The target is a SigE family RNA polymerase sigma factor.

Target sequence: MAKQTRDAEFTEFVASRSGWLRKVAYLLCGDWHRADDLVQETITRLYVNWSRAARMENLDGYARRTLVNVFLGEQRTSWWRRTVRTGTEPDVAEVTGTDLDTSLDLRRALATLPPRQRATVVLRYYCDLTVEQAAEALGCSSGNVKSQSSRALDSLRSRLTPRPAAAERTP

Starting binder sequence: MKELRRFKRFVIREVAEYRRKYKEALRDGGSTPAQVRDYRRMARFFRRQYLNLRRRRPAAFRPQ

Modelled complex:
């Protein structure tokens, strides 16, 4: 009875954060099915480490780092290619994130970035991590975060800035 | 492996708990409509967790 307090705390954290985690995962994956898988792995890791995680002063930061670590680890394996399912995709039309029109443009632009750059932008600017915090989560140097951020922002500005039609290339 | 089994048991419990809360809230006038929707949402969330745990391929976690 009293020993269920840790599970109750975990459930409360998930209840208050699951929507936010799904949204971050969606920005990373570009696909709700993959986003749900990513959240699922993240939730599993958080549960396994809950006694330690619950004592952290920045639990939300830990959860974000865990999500991104799972995402990048899965990008290194071929499971993203192998888990592309041909059927059984759920009907996602009833997903609560329907009012994200402004994020549709953001999501489309993010999808043009390589996975590491995408994660860097999401960590730095959506999650408000410092360069050092992002470097820790990404497992790279602060210099790498700065260069990845700069390249990502240049790419995003190019995609989001309207340009005159430069269609000479289309024979 | 043990940790995955423990998580699966926890998820099964949460599905059952939130389904029960949802049914009781429908009978009992003490819950707000927002609370009823949250119970249903959480039951669906944990059910998805459970179903995906059953469908996953053998653990593909490869250390480094």
């Amino acid at each position: 009875m009293a020993k269920q307090t840790r599970d109750a705390e975990f459930t409360e954290f998930v209840a208050s954060r699951s929507g936010w985690l799904r949204k971050v995962a969606y920005l990373l994956c570009g696909d709700w099915h993959r986003a749900d898988d990513l959240v699922q792995e993240t939730i599993t890791r958080l549960y396994v480490n809950w006694s330690r995680a619950a004592r952290m002063e920045n639990l939300d930061g830990y959860a974000r780092r865990t999500l991104v670590n799972v995402f990048l680890g899965e990008q290194r394996t071929s499971w993203w290619r192998r888990t592309v399912r041909t059927g059984t995709e759920p009907d996602v039309a009833e997903v609560t994130g329907t009012d994200l029109d402004t994020s549709l443009d953001l999501r489309r632009a993010l999808a043009t970035l390589p996975p590491r750059q995408r994660a860097t932008v999401v960590l730095r600017y959506y999650c408000d991590l410092t360069v050092e915090q992002a470097a820790e989560a990404l497992g790279c140097s602060s210099g790498n975060v700065k260069s990845q951020s700069s390249r990502a922002l240049d790419s995003l500005r190019s995609r989001l800035t309207p340009r005159p039609a430069a269609a000479e290339r289309t024979p | 492996m043990k940790e995955l089994r423990r998580f699966k048991r926890f998820v099964i419990r949460e599905v059952a708990e939130y389904r029960r809360k949802y049914k009781e809230a429908l009978r009992d006038g003490g819950s707000t409509p927002a609370q009823v929707r949250d119970y249903r949402r959480m039951a669906r969330f944990f059910r998805r967790q459970y179903l995906n745990l059953r469908r996953r391929r053998p653990a593909a976690f490869r250390p480094q």

All structures and binding outcomes here are computed predictions, and none has been measured in an experiment.

## Design 1: R41K+R56E

Problem: In predicted binding, is R41K+R56E an improvement or a regression over the reference, the best design so far?

Solution: A regression, so the starting binder remains the reference. In the binder's second helix, Arg41 hydrogen-bonds to target Ser18 and Arg56 grazes target Gln40. With a shorter side chain at 41 and a reversed charge at 56, the binder cannot be placed reliably, and neither swap can be blamed alone.

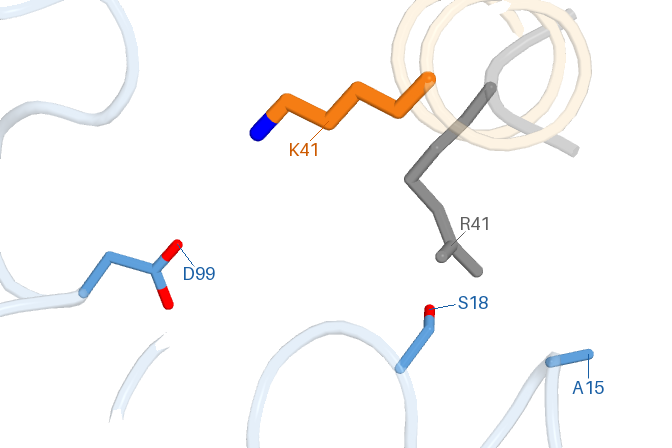
R41K with target Ala15, Ser18 and Asp99, showing the old side chain in gray, the new in orange and target residues in blue. Here and below, any dashes link polar atoms that lie close in one sampled model; the text follows the consensus of the predictions, so the two can differ.

## Design 2: L4Q

Problem: With L4Q, is the binder predicted to become less sticky toward the target?

Solution: Yes, less sticky, and the swap is dropped. Leu4, in the binder's first helix, only brushes target Thr44, yet with polar glutamine there the modelled complex becomes uncertain. So light a contact does not explain the loss.

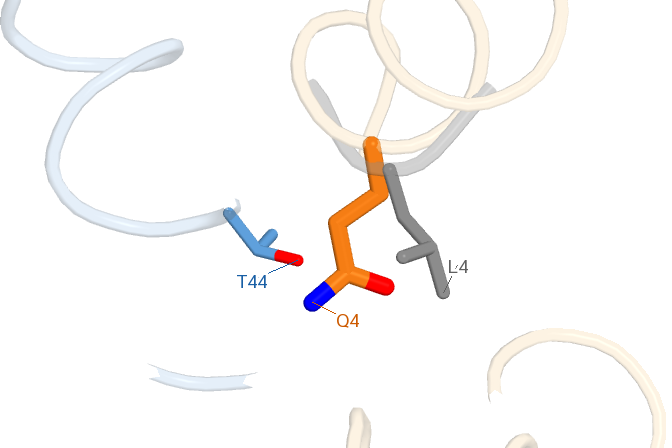
L4Q beside target Thr44.

## Design 3: R13D+R48K

Problem: What is the expected affinity change for R13D+R48K?

Solution: A decrease, so the reference stays. Binder Arg13 and Arg48, one on each helix, form salt bridges with target Asp7 and Asp36 respectively. Aspartate at 13 may repel Asp7, but the swaps come together and yield no dependable structure to check.

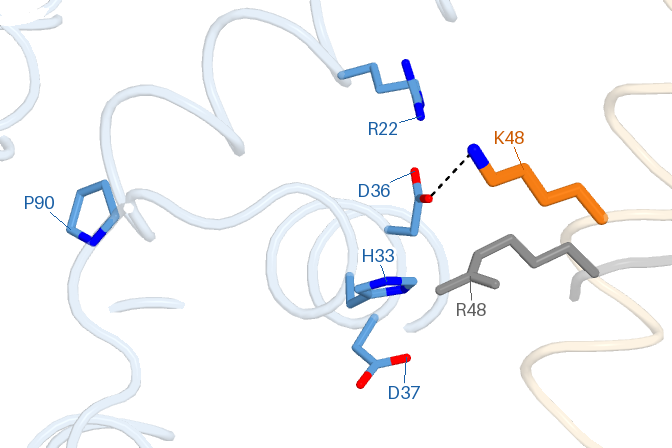
R48K among target Arg22, His33, Asp36 and Asp37.

## Design 4: F10Y+N52L

Problem: How would F10Y+N52L change the modelled interaction with the target?

Solution: It would strengthen it, and both swaps enter the reference. Binder Tyr10 keeps phenylalanine's contacts with target Asp7, Phe10 and Tyr47 and adds a hydrogen bond to Thr11, which binder Glu14 releases. On the second helix, Leu52 meets target Gln40 as asparagine does and also reaches Asp36 and Asp37. Either swap could account for the gain.

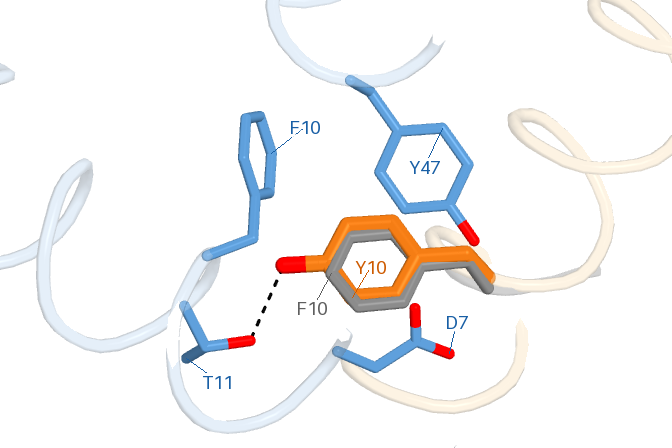
F10Y with target Asp7, Phe10, Thr11 and Tyr47.

## Design 5: L52H

Problem: Is L52H an improvement or a regression in computed binding?

Solution: An improvement, and it is carried forward. Binder Leu52 lies against target Asp36, Asp37 and Gln40, whereas His52 meets Gln40 and Glu41 and hydrogen-bonds to the latter. A polar ring plausibly suits this acidic patch better than a hydrocarbon. The binder also shifts, bringing its Phe46 against target Val14 and letting its Gln49 hydrogen-bond to the backbone of Gln40.

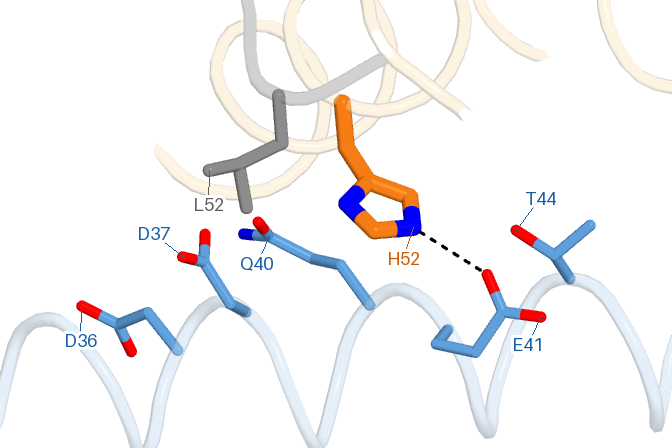
L52H with target Asp36, Asp37, Gln40, Glu41 and Thr44.

## Design 6: R6Q

Problem: Does R6Q make the binder less sticky in the prediction?

Solution: No, it is about equally sticky, and the reference keeps Arg6. Both side chains reach from the first helix to rest on target Tyr47. Glutamine removes a positive charge close to the target's own Arg6, but binder Glu3 loses its salt bridge to that residue, so the effects may cancel.

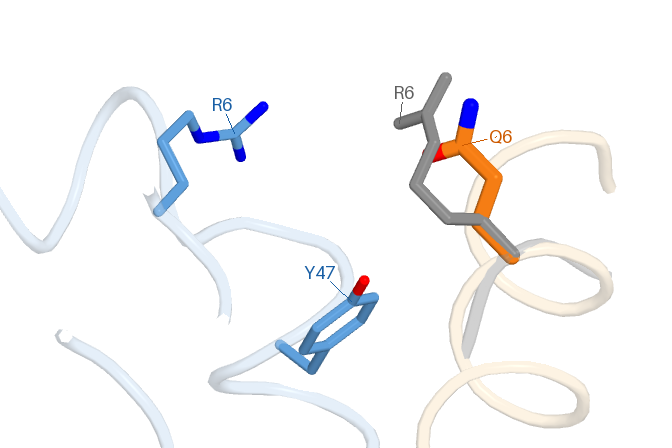
R6Q beside target Arg6 and Tyr47.

## Design 7: Y10K

Problem: What change in affinity is expected from Y10K?

Solution: None to speak of, so Tyr10 stays. Binder Lys10 still lies against target Asp7, Phe10 and Tyr47 and hydrogen-bonds to Thr11, while its backbone partner changes from Thr11 to Asp7. Lysine's long carbon chain seems able to stand in for the ring. Binder Arg13 loses its salt bridge to Asp7 without a net penalty.

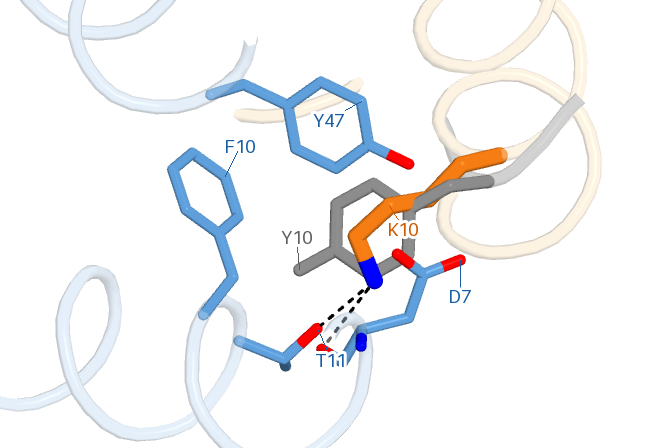
Y10K amid target Asp7, Phe10, Thr11 and Tyr47.

## Design 8: Y10W

Problem: How would Y10W alter the predicted interaction?

Solution: It would weaken it greatly, and the swap is discarded. Binder Trp10 touches target Asp7, Phe10, Thr11 and Tyr47 but lacks tyrosine's hydrogen bonding to Thr11. The bulkier double ring may fit this site poorly, though the contacts alone do not establish why the loss is so large.

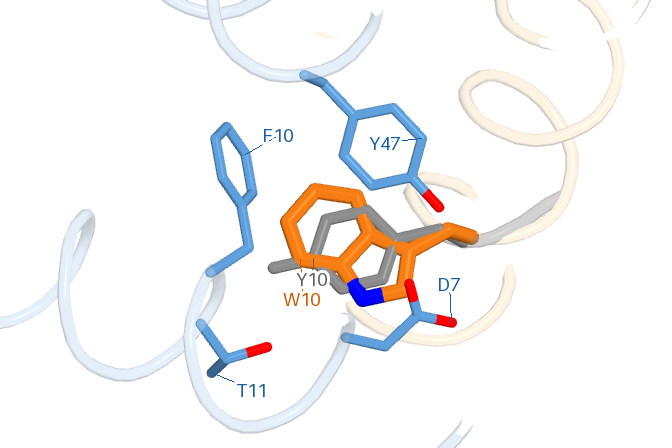
Y10W with target Asp7, Phe10, Thr11 and Tyr47.

## Design 9: Y10V+R48T

Problem: For modelled binding, is Y10V+R48T an improvement or a regression?

Solution: A regression, and neither swap is kept. Binder Val10 retains target Asp7 and Tyr47 but no longer reaches Phe10 or Thr11. Binder Thr48 gives up arginine's salt bridge to target Asp36 and only skims Gln40. Both side chains may be too short, but their effects cannot be separated.

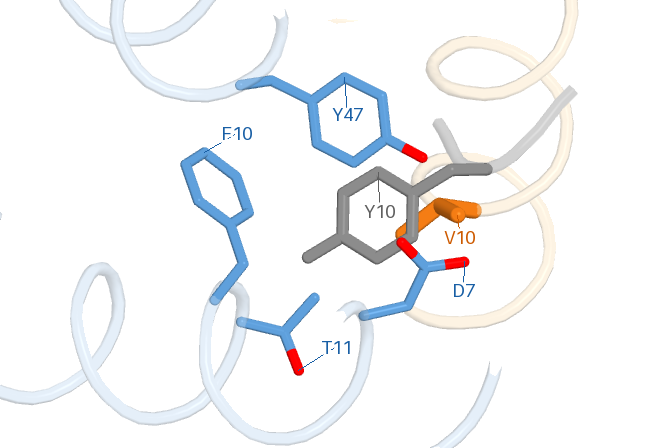
Y10V shown with target Asp7, Phe10, Thr11 and Tyr47.

## Design 10: Q49T+H52T

Problem: With Q49T+H52T, is the binder expected to become less sticky?

Solution: Yes, far less sticky, so the reference stands. Binder Gln49 lies against target Gln40 and Ile43 and hydrogen-bonds to Thr44 and the Gln40 backbone, while binder His52 bonds to Glu41. The threonines touch only Gln40, and the binder shifts. Though polar, they probably lack the reach for these bonds; which swap costs more is unknown.

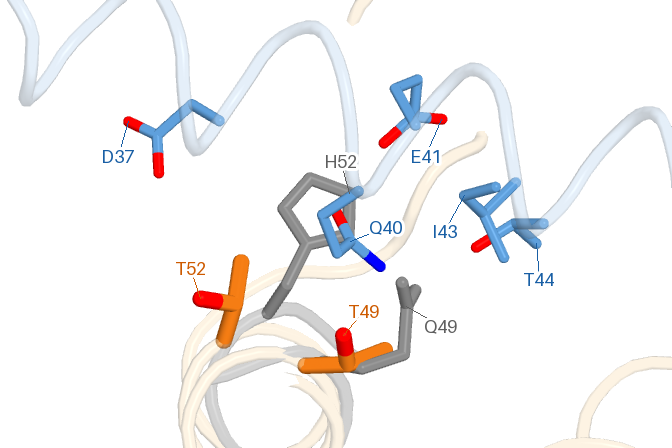
Q49T+H52T with target Asp37, Gln40, Glu41, Ile43 and Thr44.

## Design 11: R6M

Problem: What is the expected affinity change for R6M?

Solution: A decrease, so Arg6 remains. Binder Arg6 rests on target Tyr47, whereas Met6 makes only glancing contact with target Lys3, Arg6 and Tyr47. Binder Glu3 loses its salt bridge and binder Tyr10 its bond to the Thr11 backbone. Those losses are tolerated in R6Q and Y10K respectively, so the looser contact with Tyr47 is a likelier cause.

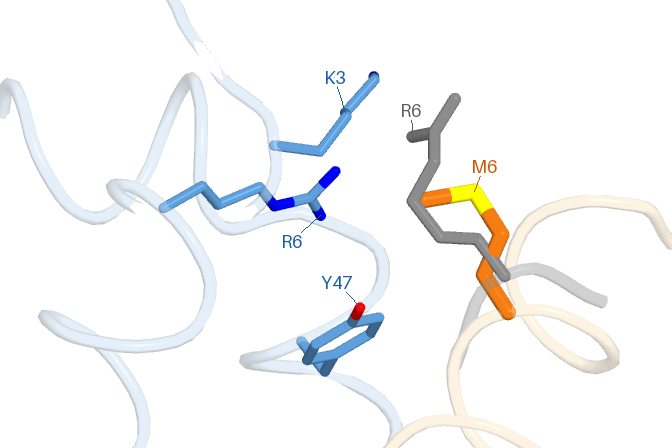
R6M near target Lys3, Arg6 and Tyr47.

## Design 12: Y10F

Problem: How would Y10F change the computed interaction?

Solution: It likely wouldn't change it, and the reference keeps tyrosine. Phenylalanine holds the contacts with target Asp7, Phe10 and Tyr47 without bonding to Thr11, while binder Arg6 gains a salt bridge to Asp7 and a hydrogen bond to Tyr47. The hydroxyl thus appears dispensable, which points to bulk or shape as tryptophan's difficulty.

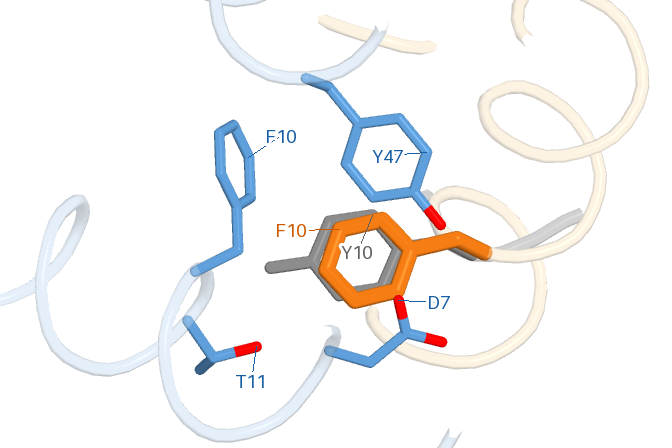
Y10F among target Asp7, Phe10, Thr11 and Tyr47.

## Design 13: Q49R

Problem: Is Q49R predicted to be an improvement or a regression in binding?

Solution: A large regression, so Gln49 stays. The binder's glutamine bonds to target Thr44 and the Gln40 backbone, but with arginine no trustworthy arrangement of the complex emerges. A longer, charged side chain probably cannot occupy the neutral amide's place beside target Ile43.

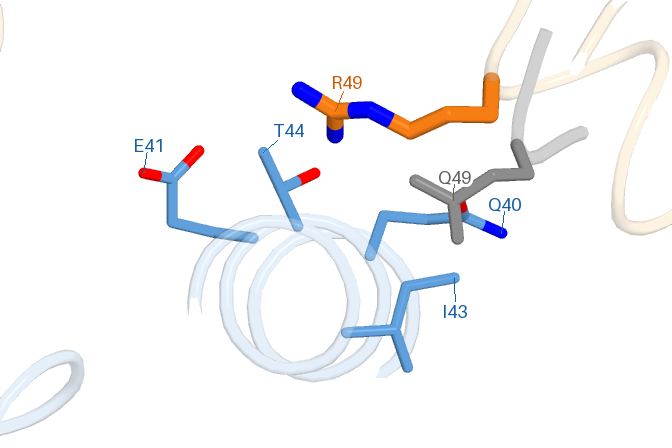
Q49R with target Gln40, Glu41, Ile43 and Thr44.

## Design 14: R57Y

Problem: Does R57Y leave the modelled binder less sticky?

Solution: No, it becomes stickier, and the swap joins the reference. Arg57, in the loop after the binder's second helix, has no lasting contact with the target. Tyr57 leans on target Glu41 and hydrogen-bonds to it. A fairly rigid ring with a hydroxyl offers both surface and a hydrogen-bond donor, which plausibly extends the interface.

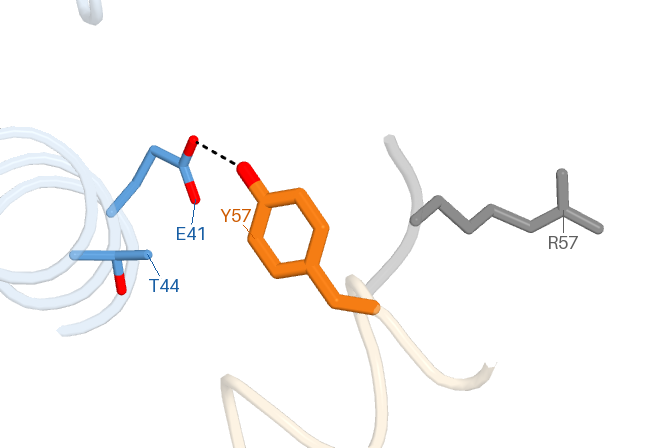
R57Y with target Glu41 and Thr44, the old binder superimposed on the new pose.

## Design 15: Y10H+Y18T

Problem: What affinity change is expected with Y10H+Y18T?

Solution: None to speak of, and neither swap is adopted. Binder His10 keeps target Asp7, Tyr47 and the hydrogen bond to Thr11, but loses target Phe10. Further along the first helix, Thr18 lacks tyrosine's contact with Thr11. New contacts, including binder Phe7 with target Phe10, may compensate.

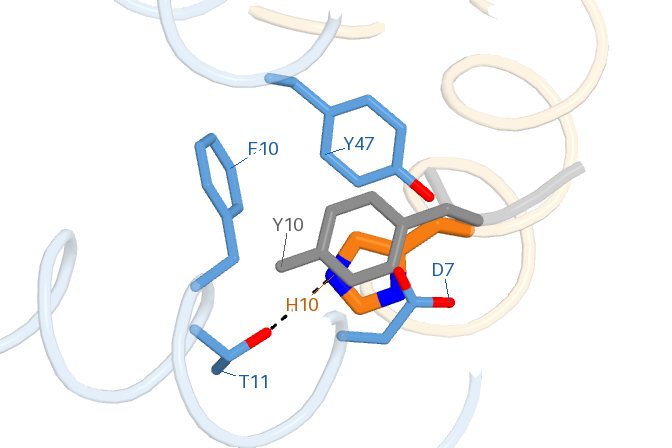
Y10H with target Asp7, Phe10, Thr11 and Tyr47.

## Design 16: A59R

Problem: How would A59R affect the predicted interaction?

Solution: It would likely leave it unchanged, so Ala59 stays. Neither alanine nor arginine at this binder loop position engages the target consistently, so the added charge apparently finds no partner.

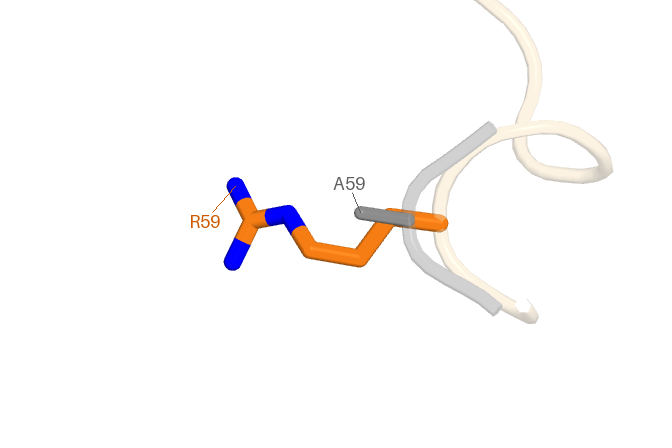
A59R, with no target residue near enough to be drawn.

## What the target wants

The best design carries F10Y+N52H+R57Y and is predicted to bind far better than the starting binder.

Final sequence: MKELRRFKRYVIREVAEYRRKYKEALRDGGSTPAQVRDYRRMARFFRRQYLHLRRRYPAAFRPQ

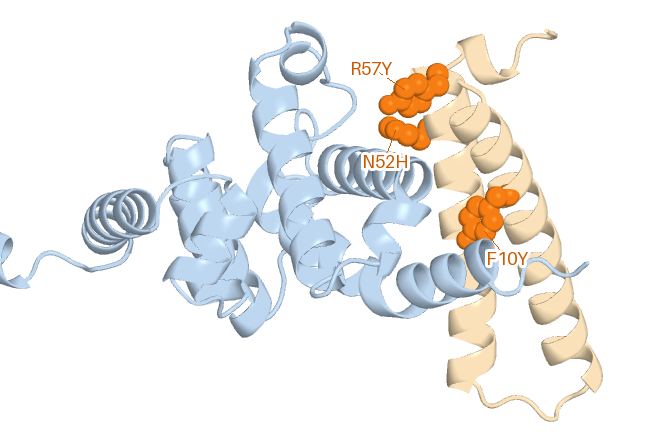
The whole final complex, with the target pale blue, the binder pale orange and the side chains changed by F10Y+N52H+R57Y as orange spheres.

The predictions favor a hydrophobic center flanked by polar contacts. Binder Phe7 covers target Ile43, Thr44 and Tyr47, while binder Met42, Phe45 and Phe46 gather around target Val14, although no swap tests these positions. Binder Glu3, Arg13, Arg55 and Arg56 form salt bridges with target Arg6, Asp7, Asp37 and Glu41 respectively.

The clearest preference is for hydrogen-bonding side chains that reach target Gln40, Glu41 and Thr44: glutamine at binder position 49, histidine at 52 and tyrosine at 57. Position 6 does well with arginine or glutamine against target Tyr47. Position 10 accepts tyrosine, phenylalanine or lysine, and histidine in a paired swap.

The predictions argue most strongly against tryptophan at 10, arginine at 49 and threonines at 49 and 52 together, and also against methionine at 6 and glutamine at 4. R41K+R56E, R13D+R48K and Y10V+R48T are disfavored as pairs, which suggests caution about shortening side chains or reversing positive charges along the interface.